# Antibody replacements against a PucR helix-turn-helix protein

The target is a PucR C-terminal helix-turn-helix domain-containing protein from Streptomycetaceae.

Target sequence: MTPVHAEVPPVPAGQPGAEVLLDTLRTWLALHGSWDRTATALAIHRNTVRHRLARVADLLGVDLQDPGVRMELWFALEWLSP

Starting antibody Fv, numbered sequentially along each chain: VH: QVQLQESGPGLVKPSETLSLTCTVSGGSISSGGYYWGWIRQPPGKGLEWIGSIYNSESTSYNPSLKSRVTISVDTSKNQFSLKMNSMTAADTAVYYCARIHVQRLGSLSFHTLGAFDYWGQGTLVTVSS VL: QSALTQPPSVSGAPGQRVAISCTGSSANNLGRYSVHWYQQLPRTAPKLLIYGNSKRPSGVPDRFSGSQSGTSASLVITGLQPEDEADYFCQSPGGFSTPPVFGTGTKVTVL

Computed backbone of the complex, before any changes:
Amino acid sequence: MTPVHAEVPPVPAGQPGAEVLLDTLRTWLALHGSWDRTATALAIHRNTVRHRLARVADLLGVDLQDPGVRMELWFALEWLSP
Amino acid sequence: QVQLQESGPGLVKPSETLSLTCTVSGGSISSGGYYWGWIRQPPGKGLEWIGSIYNSESTSYNPSLKSRVTISVDTSKNQFSLKMNSMTAADTAVYYCARIHVQRLGSLSFHTLGAFDYWGQGTLVTVSS
Amino acid sequence: QSALTQPPSVSGAPGQRVAISCTGSSANNLGRYSVHWYQQLPRTAPKLLIYGNSKRPSGVPDRFSGSQSGTSASLVITGLQPEDEADYFCQSPGGFSTPPVFGTGTKVTVL
């Protein structure tokens, strides 16, 4: 019998790429979840937007399609903005 | 590798205060990114989250237990503790300590808790006169 | 928050498939956050089995799988083995405004 082991790696604050992910998330939320409009606004490919937002969802363990999650994230981002 | 071990009395009289300590080894309790929690399990029953502490100061408690629970940290001993007042027979259970990492993105104030990834082996606390 | 509802028990013969459901008390309990699953062998502490709805930690066999849809999550064990006899708990994680919540637990019996 082998014990089941798990360690979920920590996600340290300030890791490389966090500002890019936050900027993508803010833009996507502001554009009402539009992949294409977000890609245009950031001058990047829509697949890059999709991959970045999938990374956000994975890092936070949330469903970005949930309206409650979107609302909470929007408020959290507004409190960060200078 | 992180290990957690509960310690404290196995028997508590009704109305008295339970005091348990979790000793953490193989890692520092003061490292960021983790909550440190207490969970209990009455014999033959399910798991109930009691509360957690983050950054040695920010506590969160199960609303049904909040009035009688205090969780604290002693960073010099790499320990966190549970105090639960006014114990009754209904509080008889195995008590576990466990680690939960924080899932967040950069400086975003929003976060979620991950899984309970390391658990102590548990300590039975019996409330009896 | 109410506990997540699980069947009290399920059973299967060695080699069979069993499924364990995990249902929230409202439409949004399980749809917002990822579900985790724990295995508790007799007289031992729970151990993490599945995290993030469907991810397996190192050392967990691929006969364990998880999924989530709507307000419901499922743990499936294929190729059931005698050592899989244990209690299994789902868990919705806590966050900014929500406490962590465990399921009621399911005893798996291997016949």
């Amino acid at each position: 019998m082998t014990p089941v082991h798990a360690e979920v790696p920590p996600v340290p604050a300030g890791q490389p790429g966090a500002e890019v992910l936050l900027d993508t998330l803010r833009t996507w939320l502001a554009l009402h979840g539009s992949w294409d409009r977000t890609a245009t606004a950031l001058a990047i490919h829509r697949n890059t937007v999709r991959h970045r937002l999938a990374r956000v969802a994975d890092l936070l363990g949330v469903d970005l399609q949930d309206p409650g999650v979107r609302m909470e994230l929007w408020f959290a981002l507004e409190w960060l903005s200078p | 590798q992180v290990q957690l071990q509960e310690s404290g009395p196995g028997l508590v009289k009704p109305s008295e205060t339970l005091s348990l300590t979790c000793t953490v080894s193989g890692g520092s309790i003061s490292s960021g990114g983790y909550y440190w929690g207490w969970i209990r399990q009455p014999p033959g029953k399910g798991l109930e989250w009691i509360g957690s502490i983050y950054n040695s100061e920010s506590t969160s408690y199960n609303p049904s237990l909040k009035s009688r629970v205090t969780i604290s940290v002693d960073t010099s001993k790499n320990q966190f503790s549970l105090k639960m007042n006014s114990m009754t027979a209904a509080d008889t259970a195995v008590y576990y300590c466990a680690r939960i990492h924080v899932q967040r993105l950069g400086s975003l104030s929003f976060h979620t808790l991950g899984a309970f990834d390391y658990w102590g082996q548990g300590t039975l606390v019996t409330v009896s006169s | 928050q109410s506990a997540l509802t699980q069947p009290p028990s399920v059973s299967g013969a060695p080699g069979q498939r069993v499924a364990i459901s995990c249902t929230g008390s409202s439409a949004n309990n399980l749809g917002r956050y990822s579900v985790h699953w724990y295995q508790q062998l007799p007289r031992t502490a729970p151990k993490l089995l599945i995290y993030g709805n469907s991810k397996r930690p190192s050392g967990v066999p691929d006969r364990f799988s998880g999924s989530q849809s709507g307000t419901s999550a499922s743990l499936v064990i294929t190729g059931l083995q005698p050592e899989d006899e244990a209690d299994y708990f789902c868990q919705s994680p806590g966050g900014f405004s929500t406490p962590p919540v465990f399921g009621t637990g399911t005893k798996v019996t291997v016949l």

All structures and effects of sequence changes described here are computed predictions, not measurements.

## Trial 1: Light R32S

Is light R32S expected to keep, gain or lose binding?

Prediction: Likely to lose binding, by a wide margin. In CDR-L1, R32 forms salt bridges with target D66 and E72, rests against G68 and V69, and shares a backbone hydrogen bond with D63. The variant has no reliable pose, probably because serine lacks the charge and reach this acidic patch favors.

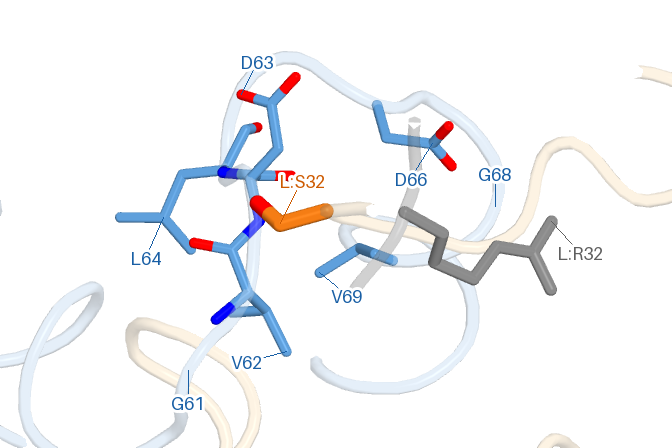
Light R32S overlaid on the earlier pose near target D63, D66 and V69, with the old side chain gray, the new one orange and target residues blue. Dashes in these pictures mark polar contacts in a single prediction; a bond that most other predictions lack is treated as absent in the text.

## Trial 2: Heavy S107T, S109P and D117Q

Are these CDR-H3 replacements predicted to compromise recognition?

Prediction: No, recognition improves. Where S109 only grazes target A76, proline packs against A76 and L80, plausibly suiting this nonpolar helix surface. Position 107 stays peripheral, while 117 trades packing on target V8 for a faint touch of A6. No replacement can be credited alone, and all three enter the baseline, the best design so far.

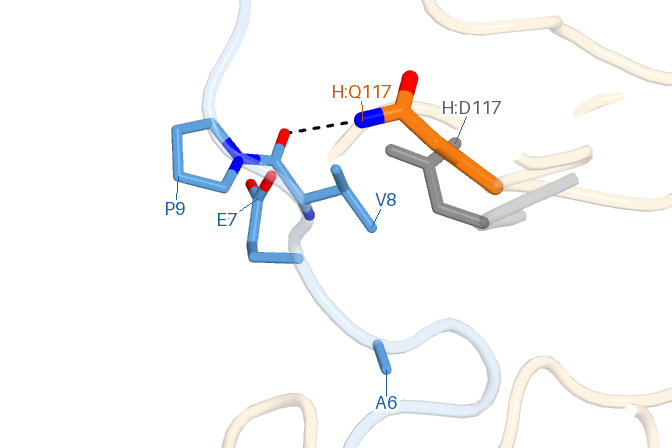
Heavy D117Q beside target A6, E7, V8 and P9.

## Trial 3: Heavy Q103R and light R32Y

For predicted binding, is this pair an upgrade or a downgrade?

Prediction: A large downgrade, with no dependable pose. In the baseline, heavy Q103 rests on target L60 and light R32 pairs with target D66. Tyrosine cannot form that salt bridge, echoing trial 1, though the new charge at heavy 103 may also contribute.

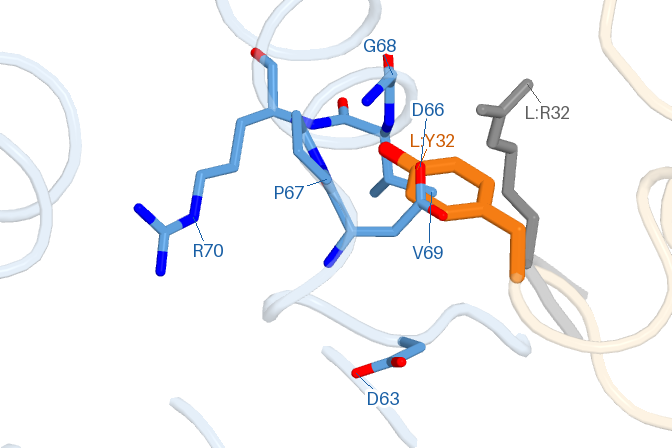
Light R32Y overlaid on the earlier pose near target D63, D66 and V69.

## Trial 4: Heavy L105R and light G31S

Should this variant be expected to keep, gain or lose binding?

Prediction: Likely to lose binding heavily. Heavy L105 nestles among target A18, L21, L22, V56 and L60, whereas light G31 only brushes target D63. The variant finds no convincing placement. Putting a charge into a hydrophobic patch is the likelier cause, although neither replacement is tested separately.

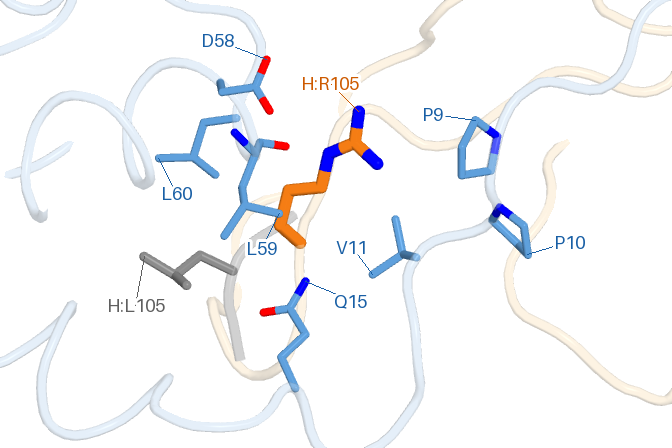
Heavy L105R overlaid on the earlier pose near target V11, Q15, L59 and L60.

## Trial 5: Heavy T107G

Does heavy T107G compromise modelled recognition?

Prediction: No, recognition is essentially unaffected. Threonine skims target E19 and L80, and glycine still skims L80, suggesting that this side chain contributes little. The baseline keeps T107.

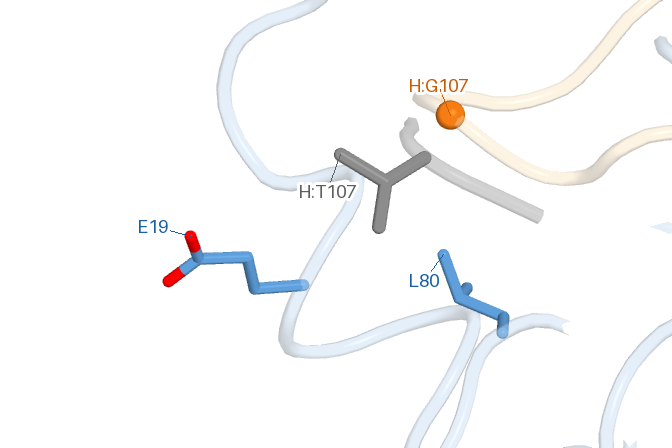
Heavy T107G near target E19 and L80.

## Trial 6: Heavy H101K and T112R

Do these replacements upgrade or downgrade predicted binding?

Prediction: A downgrade. Heavy H101 packs against target V8, but lysine holds no lasting contact. At heavy 112, arginine turns a marginal touch of target L60 into hydrogen bonds with the L60 and G61 backbone, and the pose shifts. The new bonds may not offset the lost packing and altered fit.

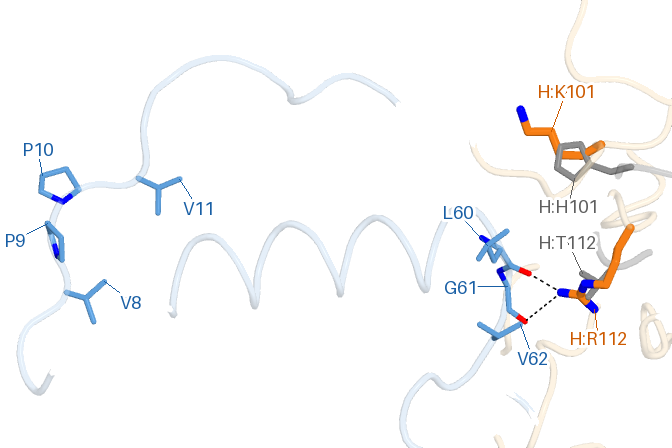
Heavy H101K and T112R with target V8, L60, G61 and V62.

## Trial 7: Heavy R104F

Is heavy R104F expected to keep, gain or lose binding?

Prediction: Likely to lose binding. Arginine lightly touches target L59 and L60, while phenylalanine grazes V11 and Q15 in a shifted pose. Such faint contacts do not explain the loss, so an effect on the shape of CDR-H3 is possible.

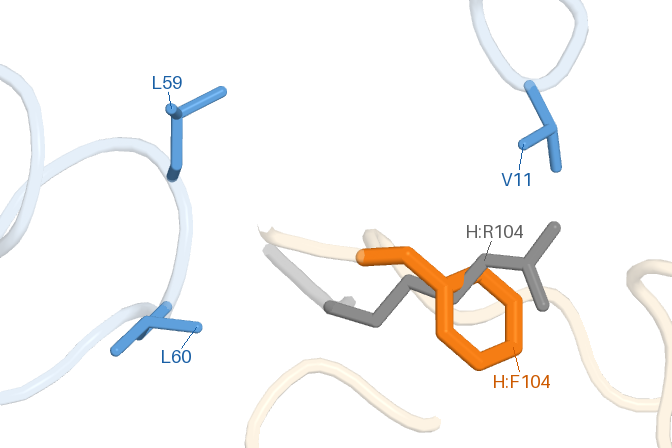
Heavy R104F near target V11, L59 and L60.

## Trial 8: Heavy Q103W and light Y33G

Is recognition predicted to suffer with this pair?

Prediction: Yes, recognition is severely compromised, and no trustworthy pose emerges. Light Y33 packs against target V62 and hydrogen-bonds to E72, and glycine has no side chain for either role. Tryptophan may also crowd the spot where heavy Q103 meets target L60.

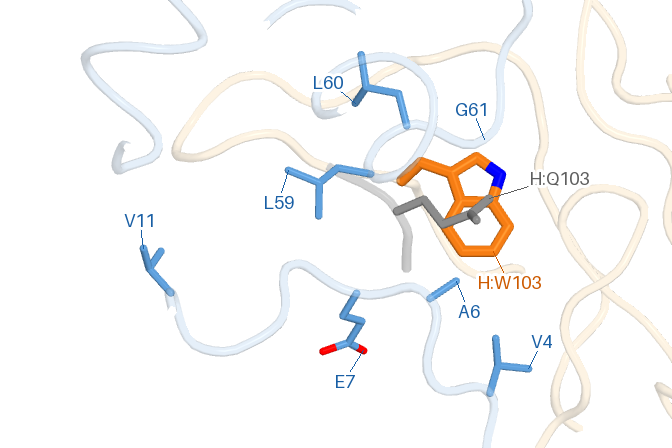
Heavy Q103W with target V11, L59, L60 and G61.

## Trial 9: Heavy V102W and light Y33Q

For predicted binding, is this variant an upgrade or a downgrade?

Prediction: A steep downgrade, without a reliable pose. Glutamine at light 33 can hydrogen-bond but lacks the ring that covers target V62. Heavy V102 makes no persistent target contact, yet a bulky tryptophan could disturb its loop. Either replacement could be responsible.

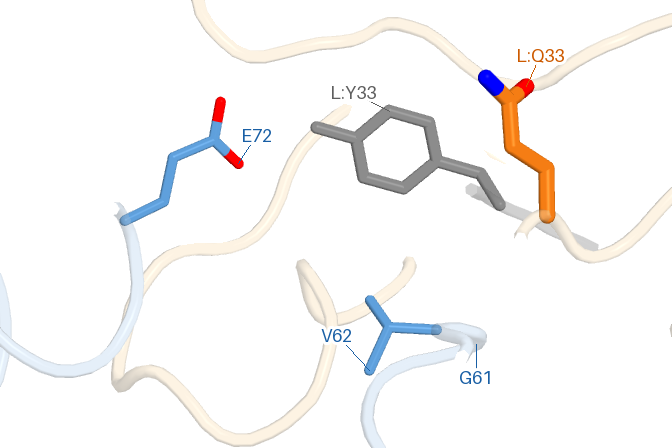
Light Y33Q overlaid on the earlier pose beside target G61, V62 and E72.

## Trial 10: Heavy L108V, F110L and A115V

Is this trio expected to keep, gain or lose binding?

Prediction: Likely to keep it. The shorter V108 retains target L22 and A76 but gives up L60 and L77. L110 meets target L73 as phenylalanine does, and V115 newly brushes target V8. Heavy L105 also loses target L60, while heavy Q103 and T112 gain packing on target V11 and L60, respectively. Gains and losses appear to balance, and the baseline stands.

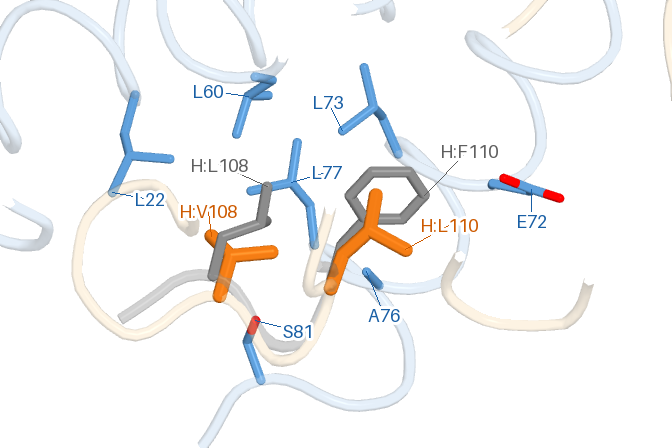
Heavy L108V and F110L among target L22, L73, A76 and L77.

## Trial 11: Heavy L108I and A115V

Do these replacements compromise modelled recognition?

Prediction: No, recognition improves. I108 keeps target L22, A76 and L77 and exchanges L60 for S81, while position 115 has no steady contact before or after. The pose shifts: heavy Q103 bonds to the target L59 backbone, and heavy F110 and T112 reach target L22 and V62, respectively. Heavy L105 lets go of target V56 and L60.

Trial 10 also carries V115, so isoleucine with the retained F110 may fit these helices better than the smaller pair. Both replacements join the baseline.

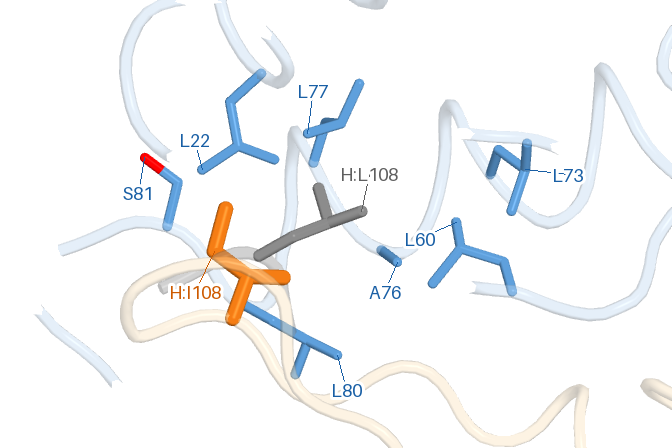
Heavy L108I among target L22, A76, L77 and S81.

## Trial 12: Heavy T107G

On the updated baseline, is heavy T107G a predicted upgrade or downgrade?

Prediction: Neither; a sideways move. Threonine and glycine both just reach target P82, again suggesting a tolerant position. Heavy Y118 gains packing on target H5 and a hydrogen bond to E7 without evident benefit. T107 stays.

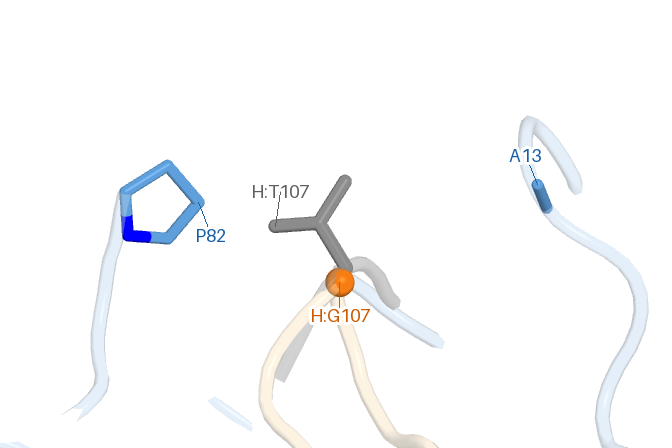
Heavy T107G near target A13 and P82.

## Trial 13: Heavy G114L

Is heavy G114L expected to keep, gain or lose binding?

Prediction: Likely to gain binding. Neither residue contacts the target consistently, but heavy Y118 gains packing on target H5, and light F96 gains a backbone hydrogen bond to target E72. The benefit seems indirect, perhaps because leucine restricts a loop that glycine leaves flexible. L114 enters the baseline.

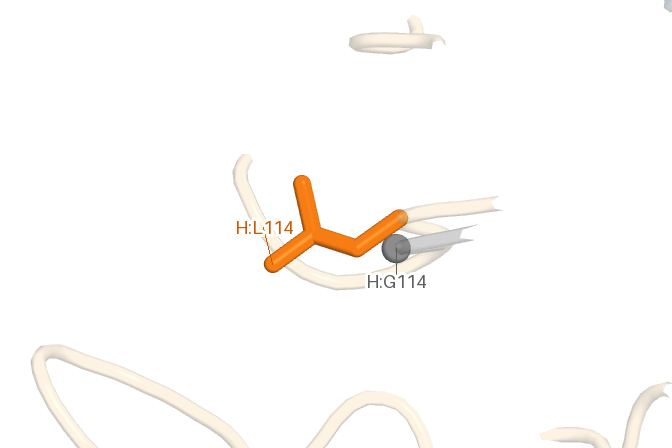
Heavy G114L, with no target residue close enough to draw.

## Trial 14: Heavy Y118I

Is heavy Y118I predicted to compromise recognition?

Prediction: No, recognition stays about the same. Tyrosine packs against target H5 and hydrogen-bonds to E7, whereas isoleucine rests on P3. Light Y51 also loses target P9. This end of the target seems to accept alternative contacts, and the baseline keeps Y118.

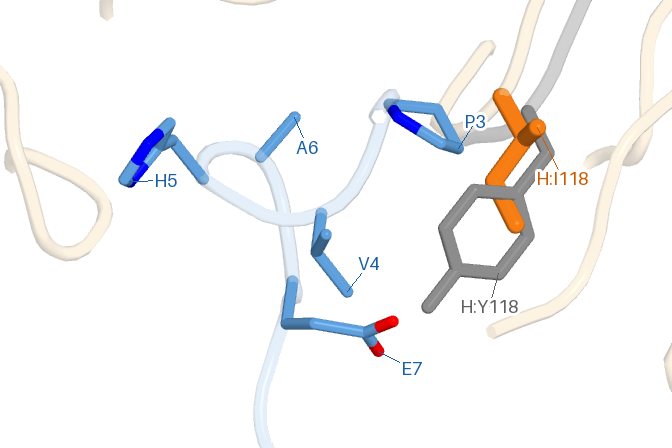
Heavy Y118I along target P3, H5 and E7.

## Trial 15: Heavy T112M and light Y33H

For predicted binding, is this pair an upgrade or a downgrade?

Prediction: A downgrade. Heavy M112 keeps target V62 and adds E72 and L73, but loses threonine's hydrogen bond to the target L60 backbone. Light H33 still bonds to target E72 but lacks tyrosine's packing on V62 and E72. Heavy Q103 gains target L60, while heavy T107 and I108 lose target P82 and L77, respectively. The added contacts apparently do not compensate, and the baseline stands.

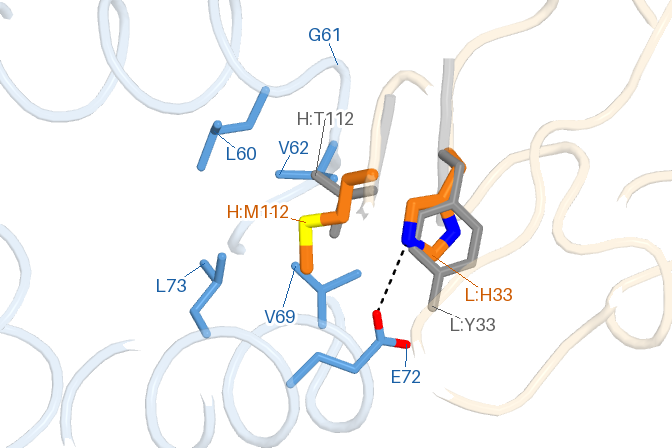
Heavy T112M and light Y33H around target L60, V62, E72 and L73.

## The resulting design

The best design comes from trial 13 and carries heavy S107T, L108I, S109P, G114L, A115V and D117Q. Its modelled interface is confident, and its predicted binding is far better than at the start.

Final sequence: VH: QVQLQESGPGLVKPSETLSLTCTVSGGSISSGGYYWGWIRQPPGKGLEWIGSIYNSESTSYNPSLKSRVTISVDTSKNQFSLKMNSMTAADTAVYYCARIHVQRLGTIPFHTLLVFQYWGQGTLVTVSS VL: QSALTQPPSVSGAPGQRVAISCTGSSANNLGRYSVHWYQQLPRTAPKLLIYGNSKRPSGVPDRFSGSQSGTSASLVITGLQPEDEADYFCQSPGGFSTPPVFGTGTKVTVL

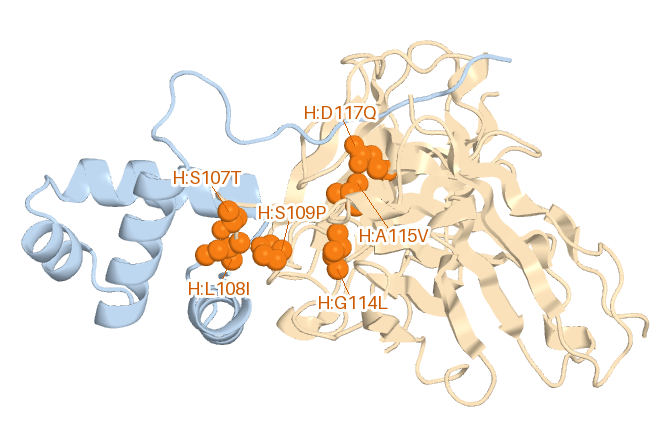
The final complex, with the target pale blue, the binder pale orange and side chains that differ from the start as orange spheres.

## What this target wants from a binder

The predictions favor nonpolar CDR-H3 side chains against the target's helices. Heavy L105 covers target L21, L22 and V56, while heavy I108, P109 and F110 together cover target L22, L25, L60, L73, A76, L77 and L80. Leucine is favored over glycine at heavy 114, apparently as indirect support.

Beside this patch, they favor a long, positive side chain at light 32 to pair with target D66. The best design also keeps light Y33, an aromatic hydrogen-bond donor, against target V62 and E72, and the small, polar heavy T112 at the target L60 backbone. Light S34 bonds to target G61, light K55 pairs with target D58, and heavy H101 packs on target V8, though none is tested alone.

Heavy 107 and 118 tolerate the replacements tried. The clearest things to avoid are serine in place of light R32 and phenylalanine in place of heavy R104. Paired replacements also caution, less certainly, against a charge at heavy 105, lysine at heavy 101, larger side chains at heavy 102, 103 or 112, and the loss of light Y33.